Mutating an antibody Fv against an N-acetyltransferase domain-containing protein

The target, an N-acetyltransferase domain-containing protein: MPITVHAYSSLDNSEIRDQLERLYDTSPEFGDGHDAIEQLEQDLQQYTTLYTAEFNTKIIGAIWSSGQGESKVLEYIVVHPANRGRGVAERLVEEACRIEESKGVKTFEPGCGAIHRCLAHIGKLHH

The starting antibody Fv: VH: QVQLVQSGAEVKKPGASVKVSCKAFGYTFTPYNIHWVRQAPGQGLEWVGWIHPKSGKTNYAQKFQGRVTMTRDTSISTAYMELSRLRSDDTAVYYCARFLKGREALDIWGQGTMVTVSS VL: DIQMTQSPSSVSASVGDRVTIACRASESFDGDLNWYQQRPGKAPQLLIYAIGVLASGVPSRFSGSGSGTDFTLTINSLQPEDFATYYCQQSEGGTVTFGGGTKLEIK

Backbone model:
């Protein structure tokens, strides 16, 4: 079963929202998964896209892309601990970049070190 | 302006406790972790722990487990760090700092609170 | 926990010099690597986050890079205001670790 990447512009689907809350709850830096998703949902108002990595219909990773114009910031990445070492973060970043580039985006800024490493690996850090 | 303002300097005896406050201004307090970092005179930075103001969840460095308690009062946008059973090597400046989730970094720091522990 | 070793512990340099400060992790990690500047008598300030992204208002003479266990901060053409102590900082799994600091002094 391959890991697939999906894009969302809203969290109106309760199943998706519930899975995201559980995912973000695994990351101590976000405090509480419910609170984290509530805050991030407010940020989905304009020029923000959520990308999920899914395996066997389960959300195992997430990343957010935000910004107006030809440059995007990638941030808020989480990979479920049980799926580390499977290239999930790299897959998320690579597919998010590909989808954003198809919409005219030219450059990406990393929000954290994990995203920086992924962008460097796929040759997109320089912008 | 966005800032963190800390309580004033403290002088304590060994065995006492100290509670330092950190009041947030100019931003929404509740969604961003507040970290505490100390610096002994002439020394480097040492992480103490963090609190998430909305949930009240905490995470303490292992060195401080059992001696530190972090709390908050969201009605006045204030975080607190209490350190008990003080010893002379707890003498340090104690900083609070906001953790900005999108940058994964401590982007705004308080001015620091000098805590002196001496007999 | 991951330990962060900074080198050198101090460096003496002149205005206009190029300085490189190293930060080494005891093992590879997936988390963040940030840099802070602390001027004498002041609180630290965020300088670089996400390994190489400049914080708001930080001049372009600063740069960060690195991968694996080895990270660097580079200052091109030192200015008088750059004489300070620099700390790297790592985080992973909600735990934070600072390097020991590098004091940059006027020669």
């Amino acid at each position: 079963m391959p890991i697939t990447v999906h894009a969302y512009s809203s969290l109106d689907n309760s199943e998706i929202r519930d899975q995201l809350e559980r995912l973000y709850d695994t990351s101590p830096e976000f405090g509480d998964g419910h609170d984290a998703i509530e805050q991030l949902e407010q940020d989905l108002q304009q020029y923000t896209t959520l990308y999920t990595a899914e395996f066997n219909t389960k959300i195992i990773g997430a990343i957010w892309s935000s910004g107006q114009g030809e440059s995007k910031v990638l941030e808020y990445i989480v990979v479920h601990p049980a799926n580390r070492g499977r290239g999930v973060a790299e897959r998320l970043v690579e597919e998010a970049c590909r989808i954003e580039e198809s919409k005219g985006v030219k450059t990406f800024e990393p929000g954290c070190g994990a995203i920086h490493r992924c962008l460097a690996h796929i040759g997109k850090l320089h912008h | 302006q966005v800032q963190l303002v800390q309580s004033g300097a403290e002088v304590k005896k060994p065995g006492a406790s100290v509670k330092v406050s950190c009041k947030a201004f100019g931003y929404t307090f509740t969604p961003y972790n507040i970290h505490w970092v100390r610096q002994a005179p002439g020394q480097g930075l040492e992480w103490v722990g963090w609190i998430h103001p909305k949930s009240g969840k905490t995470n303490y460095a292992q060195k401080f487990q059992g001696r530190v308690t972090m709390t908050r009062d969201t009605s006045i946008s204030t975080a607190y760090m209490e350190l008990s059973r003080l010893r002379s090597d707890d003498t340090a400046v104690y900083y609070c700092a906001r953790f900005l989730k999108g940058r994964e970094a401590l982007d705004i720091w308080g001015q620091g609170t000098m805590v002196t522990v001496s007999s | 926990d991951i330990q962060m070793t900074q080198s050198p512990s101090s460096v003496s340099a002149s205005v206009g010099d190029r300085v490189t400060i190293a930060c080494r992790a005891s093992e590879s990690f997936d988390g963040d690597l940030n840099w802070y500047q602390q001027r004498p008598g002041k609180a630290p300030q965020l300088l670089i986050y996400a390994i190489g992204v400049l914080a708001s208002g930080v001049p372009s003479r600063f740069s960060g890079s690195g991968s694996g266990t080895d990270f660097t901060l580079t200052i091109n053409s030192l200015q008088p205001e750059d004489f300070a102590t620099y700390y790297c900082q790592q985080s992973e799994g909600g735990t934070v670790t600072f390097g020991g600091g590098t004091k940059l002094e006027i020669k």

Residues are numbered sequentially along each chain, not by an antibody scheme. At the start, the heavy chain meets the target from Pro28 to Gly31 and at Asp35, Glu38, Tyr76 and Cys112. The light chain lies along the target's strand, loop and helix between Glu109 and Arg117, and also reaches its Glu29. Every structure and outcome here is computed, with no affinity measurement behind it. Each step is compared with the working design, the best variant up to that point.

1. Heavy-chain Lys101Phe replaces a lysine resting on target Phe30 and Tyr76, while light-chain Ala50Ile enlarges a residue lying against target Cys112. Would you estimate that the pair strengthens, weakens or preserves binding? Prediction: Weakens it, by this estimate. The variant finds no reliable position on the target. Either larger side chain might crowd the interface, but their effects cannot be separated.

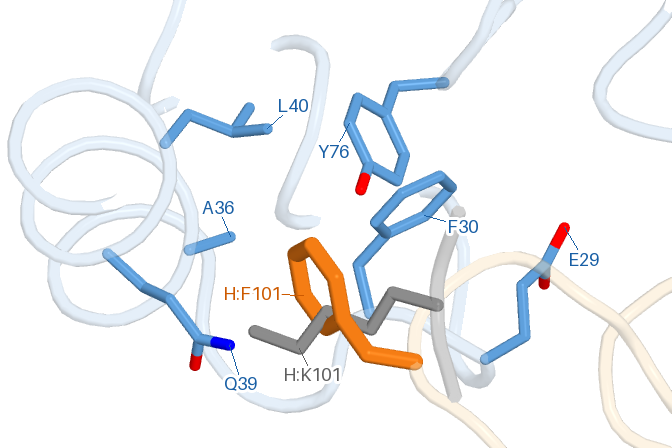
Heavy-chain Lys101Phe, with the old side chain gray, the new one orange, and target residues including Phe30 and Tyr76 blue. Dashes in these pictures mark polar contacts in a single prediction; a bond that most other predictions lack is treated as absent in the text.

2. Heavy-chain Arg103, in CDR-H3, only grazes target Gly111. How does Arg103Leu look for binding? Prediction: Poor; modelled binding deteriorates. The placement of the Fv becomes uncertain. So faint a contact hardly explains the loss, though arginine's charge may suit this acidic part of the target.

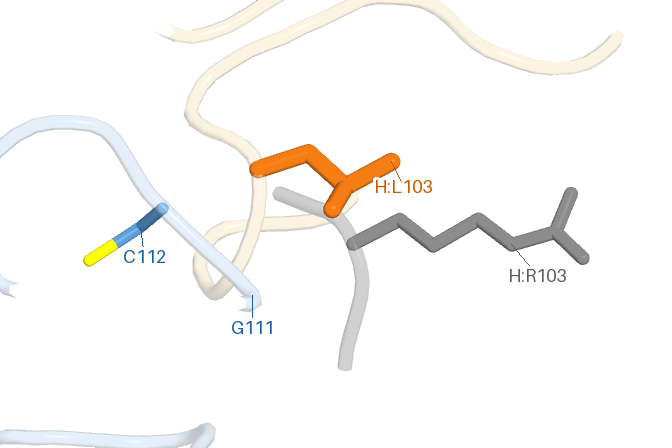
Heavy-chain Arg103Leu beside target Gly111 and Cys112.

3. Light-chain Gly31, in CDR-L1, hydrogen-bonds through its backbone to target Arg117. What do you expect of Gly31Gln? Prediction: Binding is likely impaired relative to the working design. No dependable complex emerges. Glutamine could in principle make the same backbone bond, so the contacts leave the cause open.

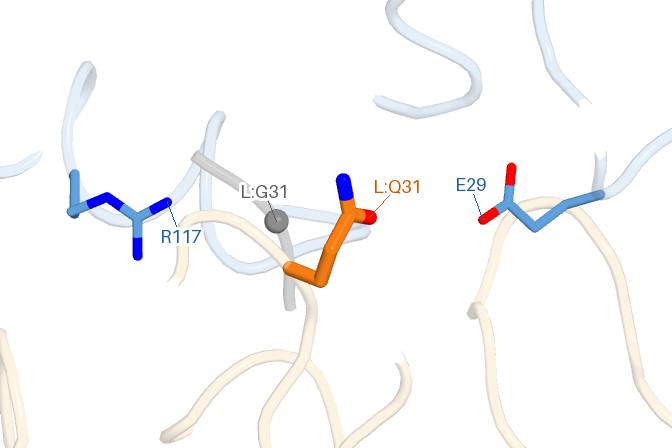
Light-chain Gly31Gln with target Glu29 and Arg117.

4. Heavy-chain Tyr32 and Arg103 just brush target Gln39 and Gly111, respectively. With Tyr32Ile and Arg103Gln, would the complex be more or less stable? Prediction: Less stable, as computed, with no trustworthy arrangement to inspect. Glutamine, like leucine, removes the positive charge at position 103, a plausible common cause, although losing the tyrosine may also matter.

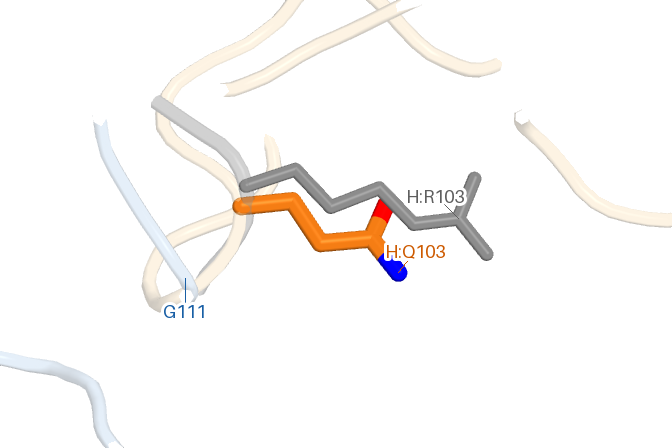
Heavy-chain Arg103Gln near target Gly111.

5. Light-chain Ile51, in CDR-L2, nestles against Gly113, His116 and Arg117 on a target helix. What's the verdict on Ile51Val? Prediction: Unfavourable, with weaker binding expected. The variant's contacts cannot be assigned with confidence. Valine is only one carbon smaller, which suggests that isoleucine's full reach is needed to meet the helix.

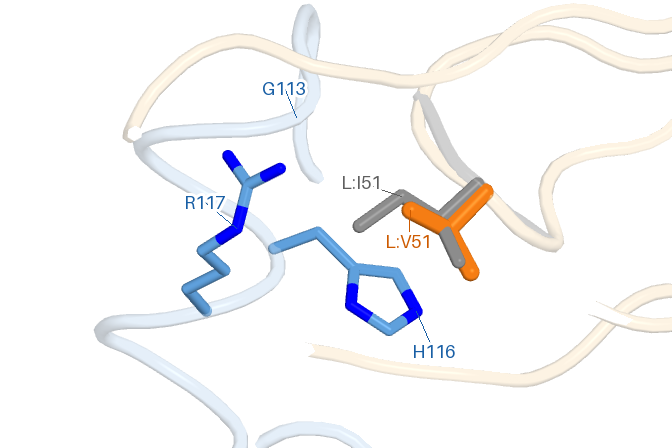
Light-chain Ile51Val, laid onto the earlier design's pose, with target Gly113, His116 and Arg117.

6. Heavy-chain Gly102 skims target Glu75, Tyr76 and Gly111, and light-chain Gly93 lightly touches target Pro28 and Glu29. Can we order Gly102Val with Gly93Leu without worrying about binding? Prediction: No, binding likely drops. The Fv has no convincing fit. Branched, hydrophobic side chains may be poor neighbours for these glutamates, but neither mutation is tested alone.

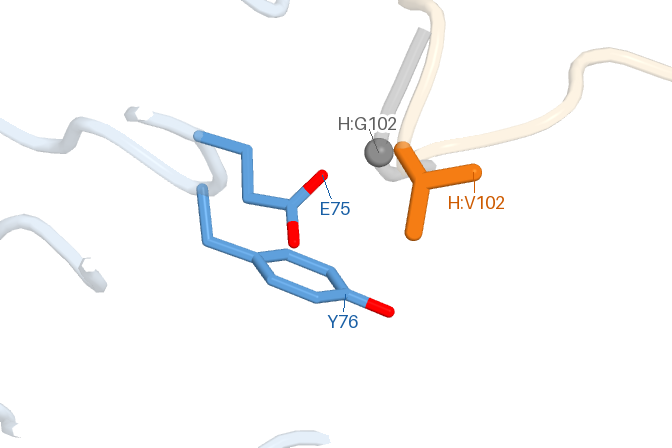
Heavy-chain Gly102Val beside target Glu75 and Tyr76.

7. Light-chain Gly94, in CDR-L3, makes a backbone hydrogen bond to target Glu29. Does Gly94Pro strengthen, weaken or preserve binding? Prediction: Weakens it, by this estimate, and leaves the binding geometry unclear. Proline lacks an amide hydrogen and restricts the backbone, so it may distort the loop. The starting sequence remains the working design.

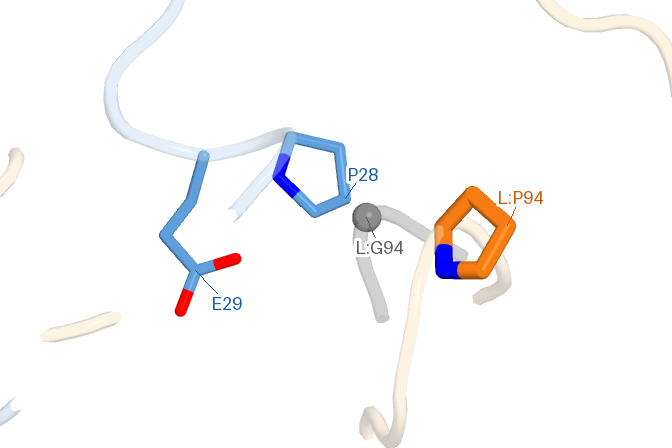
Light-chain Gly94Pro with target Pro28 and Glu29.

8. Light-chain Val53, in CDR-L2, leans on Glu109 and Pro110 in a target strand. How does Val53Ser look? Prediction: Promising: modelled binding improves. Serine hydrogen-bonds to the backbone of target Pro110, and light-chain Ala50 gains a backbone hydrogen bond to target His116. A small hydroxyl group probably suits this accessible backbone better than valine's methyl groups do. Val53Ser joins the working design.

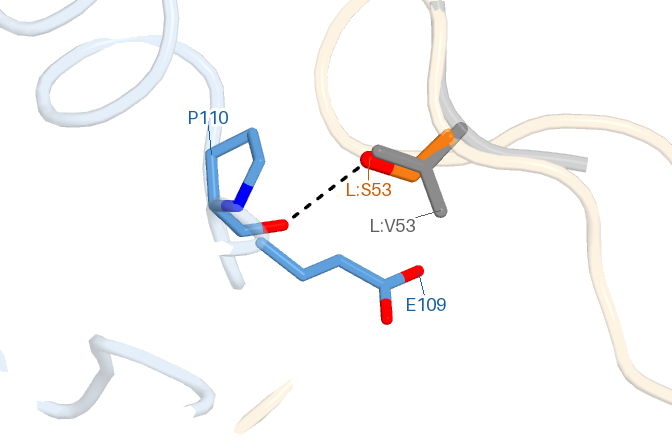
Light-chain Val53Ser beside target Glu109 and Pro110.

9. Heavy-chain Gly102, in CDR-H3, still has only glancing contact with target Glu75, Tyr76 and Gly111. What outcome do you expect from Gly102Asn? Prediction: Binding is likely much improved relative to the working design. Asparagine settles against target Glu75 and Tyr76 and hydrogen-bonds to the glutamate, while heavy-chain Asn33 gains a hydrogen bond to the backbone of target Pro28. The compact amide appears to fill a gap while giving the carboxylate a partner, which valine could not offer. Gly102Asn is carried forward.

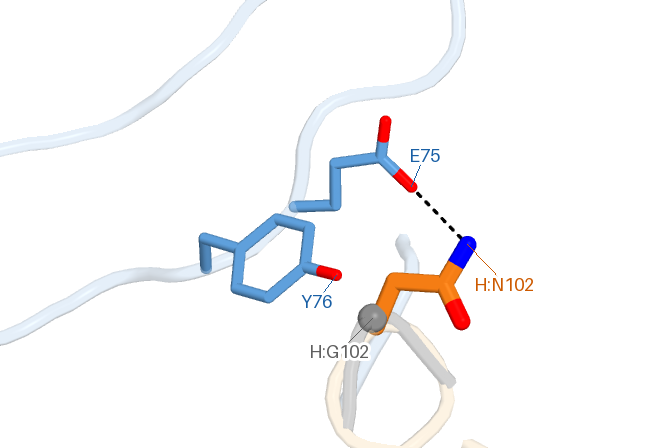
Heavy-chain Gly102Asn with target Glu75 and Tyr76.

10. Heavy-chain Glu104, in CDR-H3, rests against target Cys112. If Glu104Asp goes in, is the complex more or less stable? Prediction: Far less stable, as computed. Aspartate keeps both the charge and the contact with target Cys112, so the contacts do not explain the drop. Perhaps the shorter side chain holds its charge in a less comfortable place.

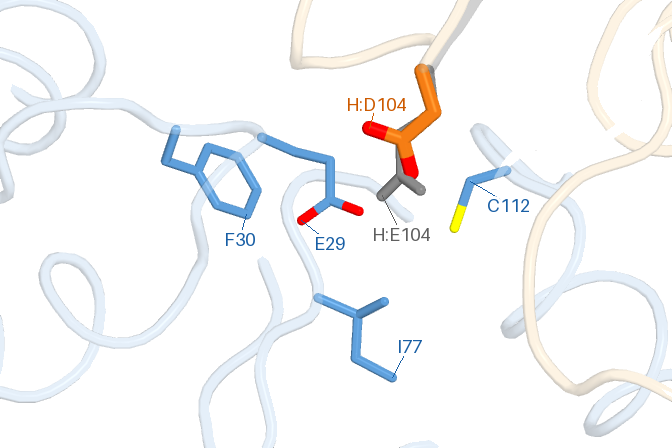
Heavy-chain Glu104Asp among target Glu29, Phe30, Ile77 and Cys112.

11. In the working design, heavy-chain Phe99 presses on target Glu29, and heavy-chain Arg103 now forms a salt bridge with target Glu75. What's the verdict on Phe99Met with Arg103Ile? Prediction: Very unfavourable, with much weaker binding expected. No credible bound structure results. Isoleucine cannot form the salt bridge and methionine lacks the flat aromatic face, so either or both could be responsible.

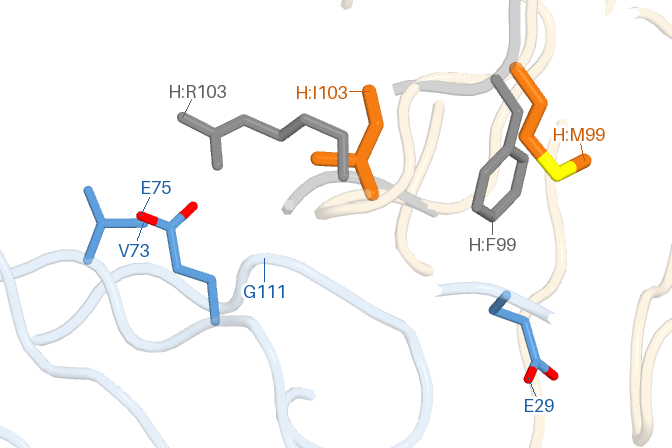
Heavy-chain Arg103Ile and Phe99Met with target Glu29, Val73, Glu75 and Gly111.

12. Heavy-chain Arg103Asp changes only the residue paired with target Glu75. Can we order it without fear of losing binding? Prediction: No, binding likely drops sharply. The Fv cannot be placed reliably, and a reasonable inference is that attraction to the glutamate has turned into repulsion. This fits the other replacements here, all of which remove the positive charge.

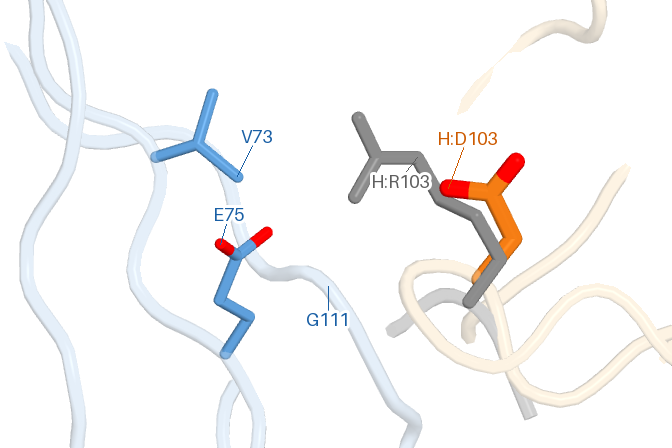
Heavy-chain Arg103Asp near target Val73, Glu75 and Gly111.

13. Heavy-chain His52 lies against target Gly31, and light-chain Asp32 hydrogen-bonds to the backbone of target Gly113. Do His52Asn and Asp32Ser together strengthen, weaken or preserve binding? Prediction: They weaken it, by this estimate. Serine keeps the hydrogen bond, but asparagine scarcely reaches target Gly31, and heavy-chain Asn33 loses its bond to target Pro28. That hints at a cost from removing the histidine ring, without clearing the light-chain mutation.

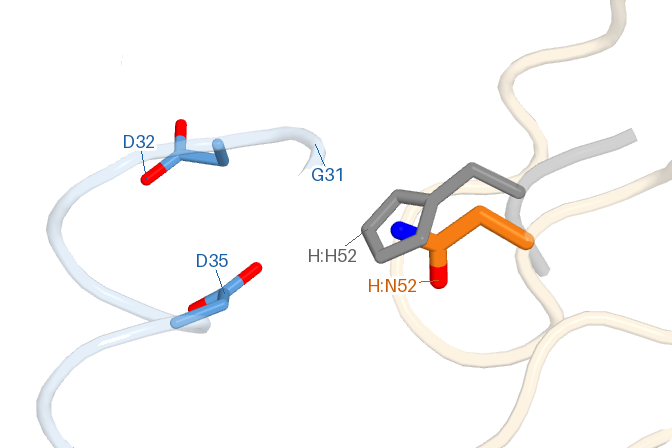
Heavy-chain His52Asn with target Gly31, Asp32 and Asp35.

14. Heavy-chain Asn102 sits against target Glu75 and Tyr76, hydrogen-bonding to the former. How does Asn102Tyr look? Prediction: Very poor; modelled binding deteriorates greatly. Tyrosine still touches both residues, but the hydrogen bond disappears, as does the one from heavy-chain Asn33 to target Pro28. The position seems to reward a well-placed donor more than bulk, and asparagine stays.

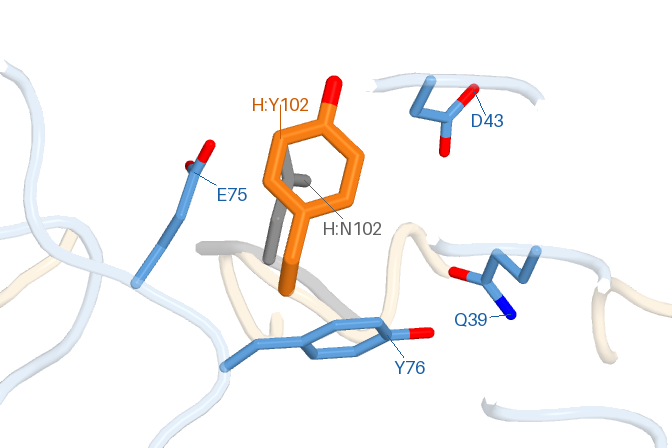
Heavy-chain Asn102Tyr among target Gln39, Asp43, Glu75 and Tyr76.

15. In CDR-L3, light-chain Ser91 has no lasting target contact, while light-chain Gly93 now makes a backbone hydrogen bond to target Glu29. With Ser91Tyr and Gly93Asp, would the complex be more or less stable? Prediction: More stable, as computed. The tyrosine lies against target Glu29 and hydrogen-bonds to it, the aspartate forms a salt bridge with target Arg84, and heavy-chain His52 gains a hydrogen bond to the backbone of target Phe30. These gains apparently outweigh two costs: target Glu29 loses its bonds to the light-chain backbone at positions 93 and 94, and lies close to the like charge of heavy-chain Glu104. Both mutations enter the working design, their separate contributions unknown.

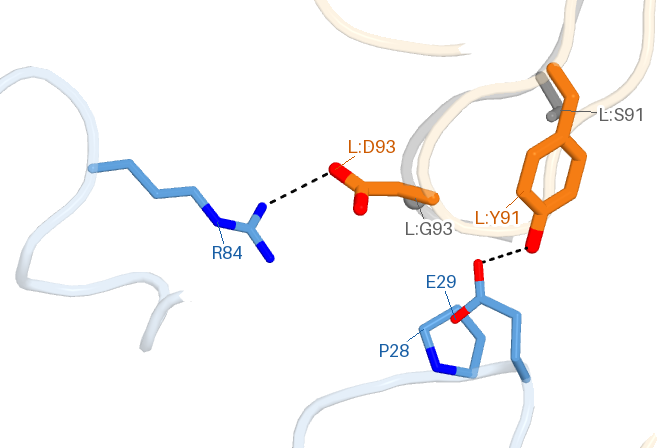
Light-chain Gly93Asp and Ser91Tyr with target Pro28, Glu29 and Arg84.

16. Light-chain Asp30 and Gly31 both hydrogen-bond through their backbones to target Arg117. What's the verdict on Asp30Glu with Gly31Lys? Prediction: Neutral. Expected binding is about unchanged. Both backbone bonds survive, and lysine adds a salt bridge with target Glu29, yet the pair brings no net gain and is not kept. Light-chain position 31 can evidently carry a side chain in this setting, so the glutamine result implies no strict need for glycine.

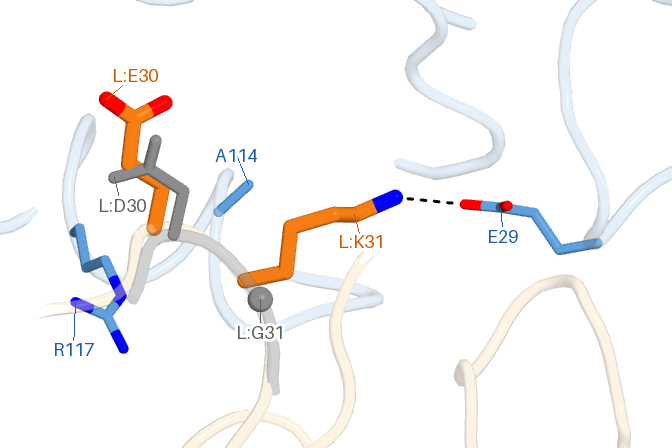
Light-chain Gly31Lys and Asp30Glu with target Glu29, Ala114 and Arg117.

The best design overall carries heavy-chain Gly102Asn and light-chain Val53Ser, Ser91Tyr and Gly93Asp. It is predicted to bind far better than the start, with a confidently modelled interface.

Its sequence: VH: QVQLVQSGAEVKKPGASVKVSCKAFGYTFTPYNIHWVRQAPGQGLEWVGWIHPKSGKTNYAQKFQGRVTMTRDTSISTAYMELSRLRSDDTAVYYCARFLKNREALDIWGQGTMVTVSS VL: DIQMTQSPSSVSASVGDRVTIACRASESFDGDLNWYQQRPGKAPQLLIYAIGSLASGVPSRFSGSGSGTDFTLTINSLQPEDFATYYCQQYEDGTVTFGGGTKLEIK

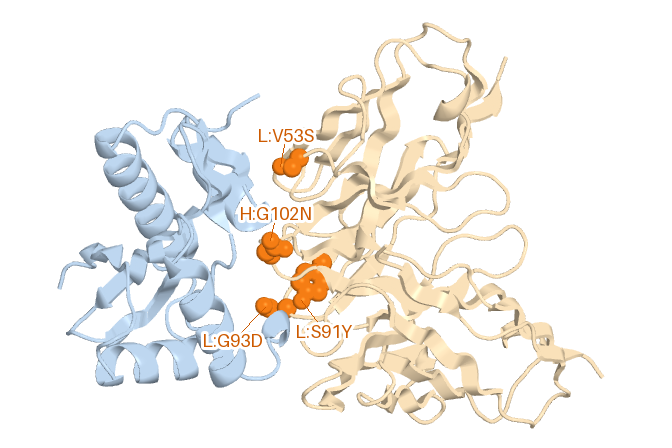
The whole final complex, with the target pale blue, the binder pale orange and the side chains that differ from the start as orange spheres.

So what does this target want from a binder? In CDR-H3, the predictions favour partners for target Glu75: a compact hydrogen-bond donor at heavy-chain Asn102 and a positive charge at heavy-chain Arg103. Beside them, heavy-chain position 104 prefers the length of glutamate. Heavy-chain Trp50, His52, Phe99 and Lys101 cover the target from Pro28 to Gly31, and heavy-chain Lys54 pairs with target Asp35, although none of these is tested alone.

On the light chain, the predictions favour isoleucine at 51 against the target helix, a small polar residue at 53, and tyrosine at 91 together with aspartate at 93, facing target Glu29 and Arg84. The CDR-L1 backbone holds target Arg117 in both the starting and final designs.

The predictions argue against removing or reversing the charge of heavy-chain Arg103, putting a bulky ring at heavy-chain 102, or introducing glutamine at light-chain 31 or proline at light-chain 94. They also urge care with conservative mutations, since trimming a single carbon from light-chain Ile51 or heavy-chain Glu104 is enough to weaken computed binding.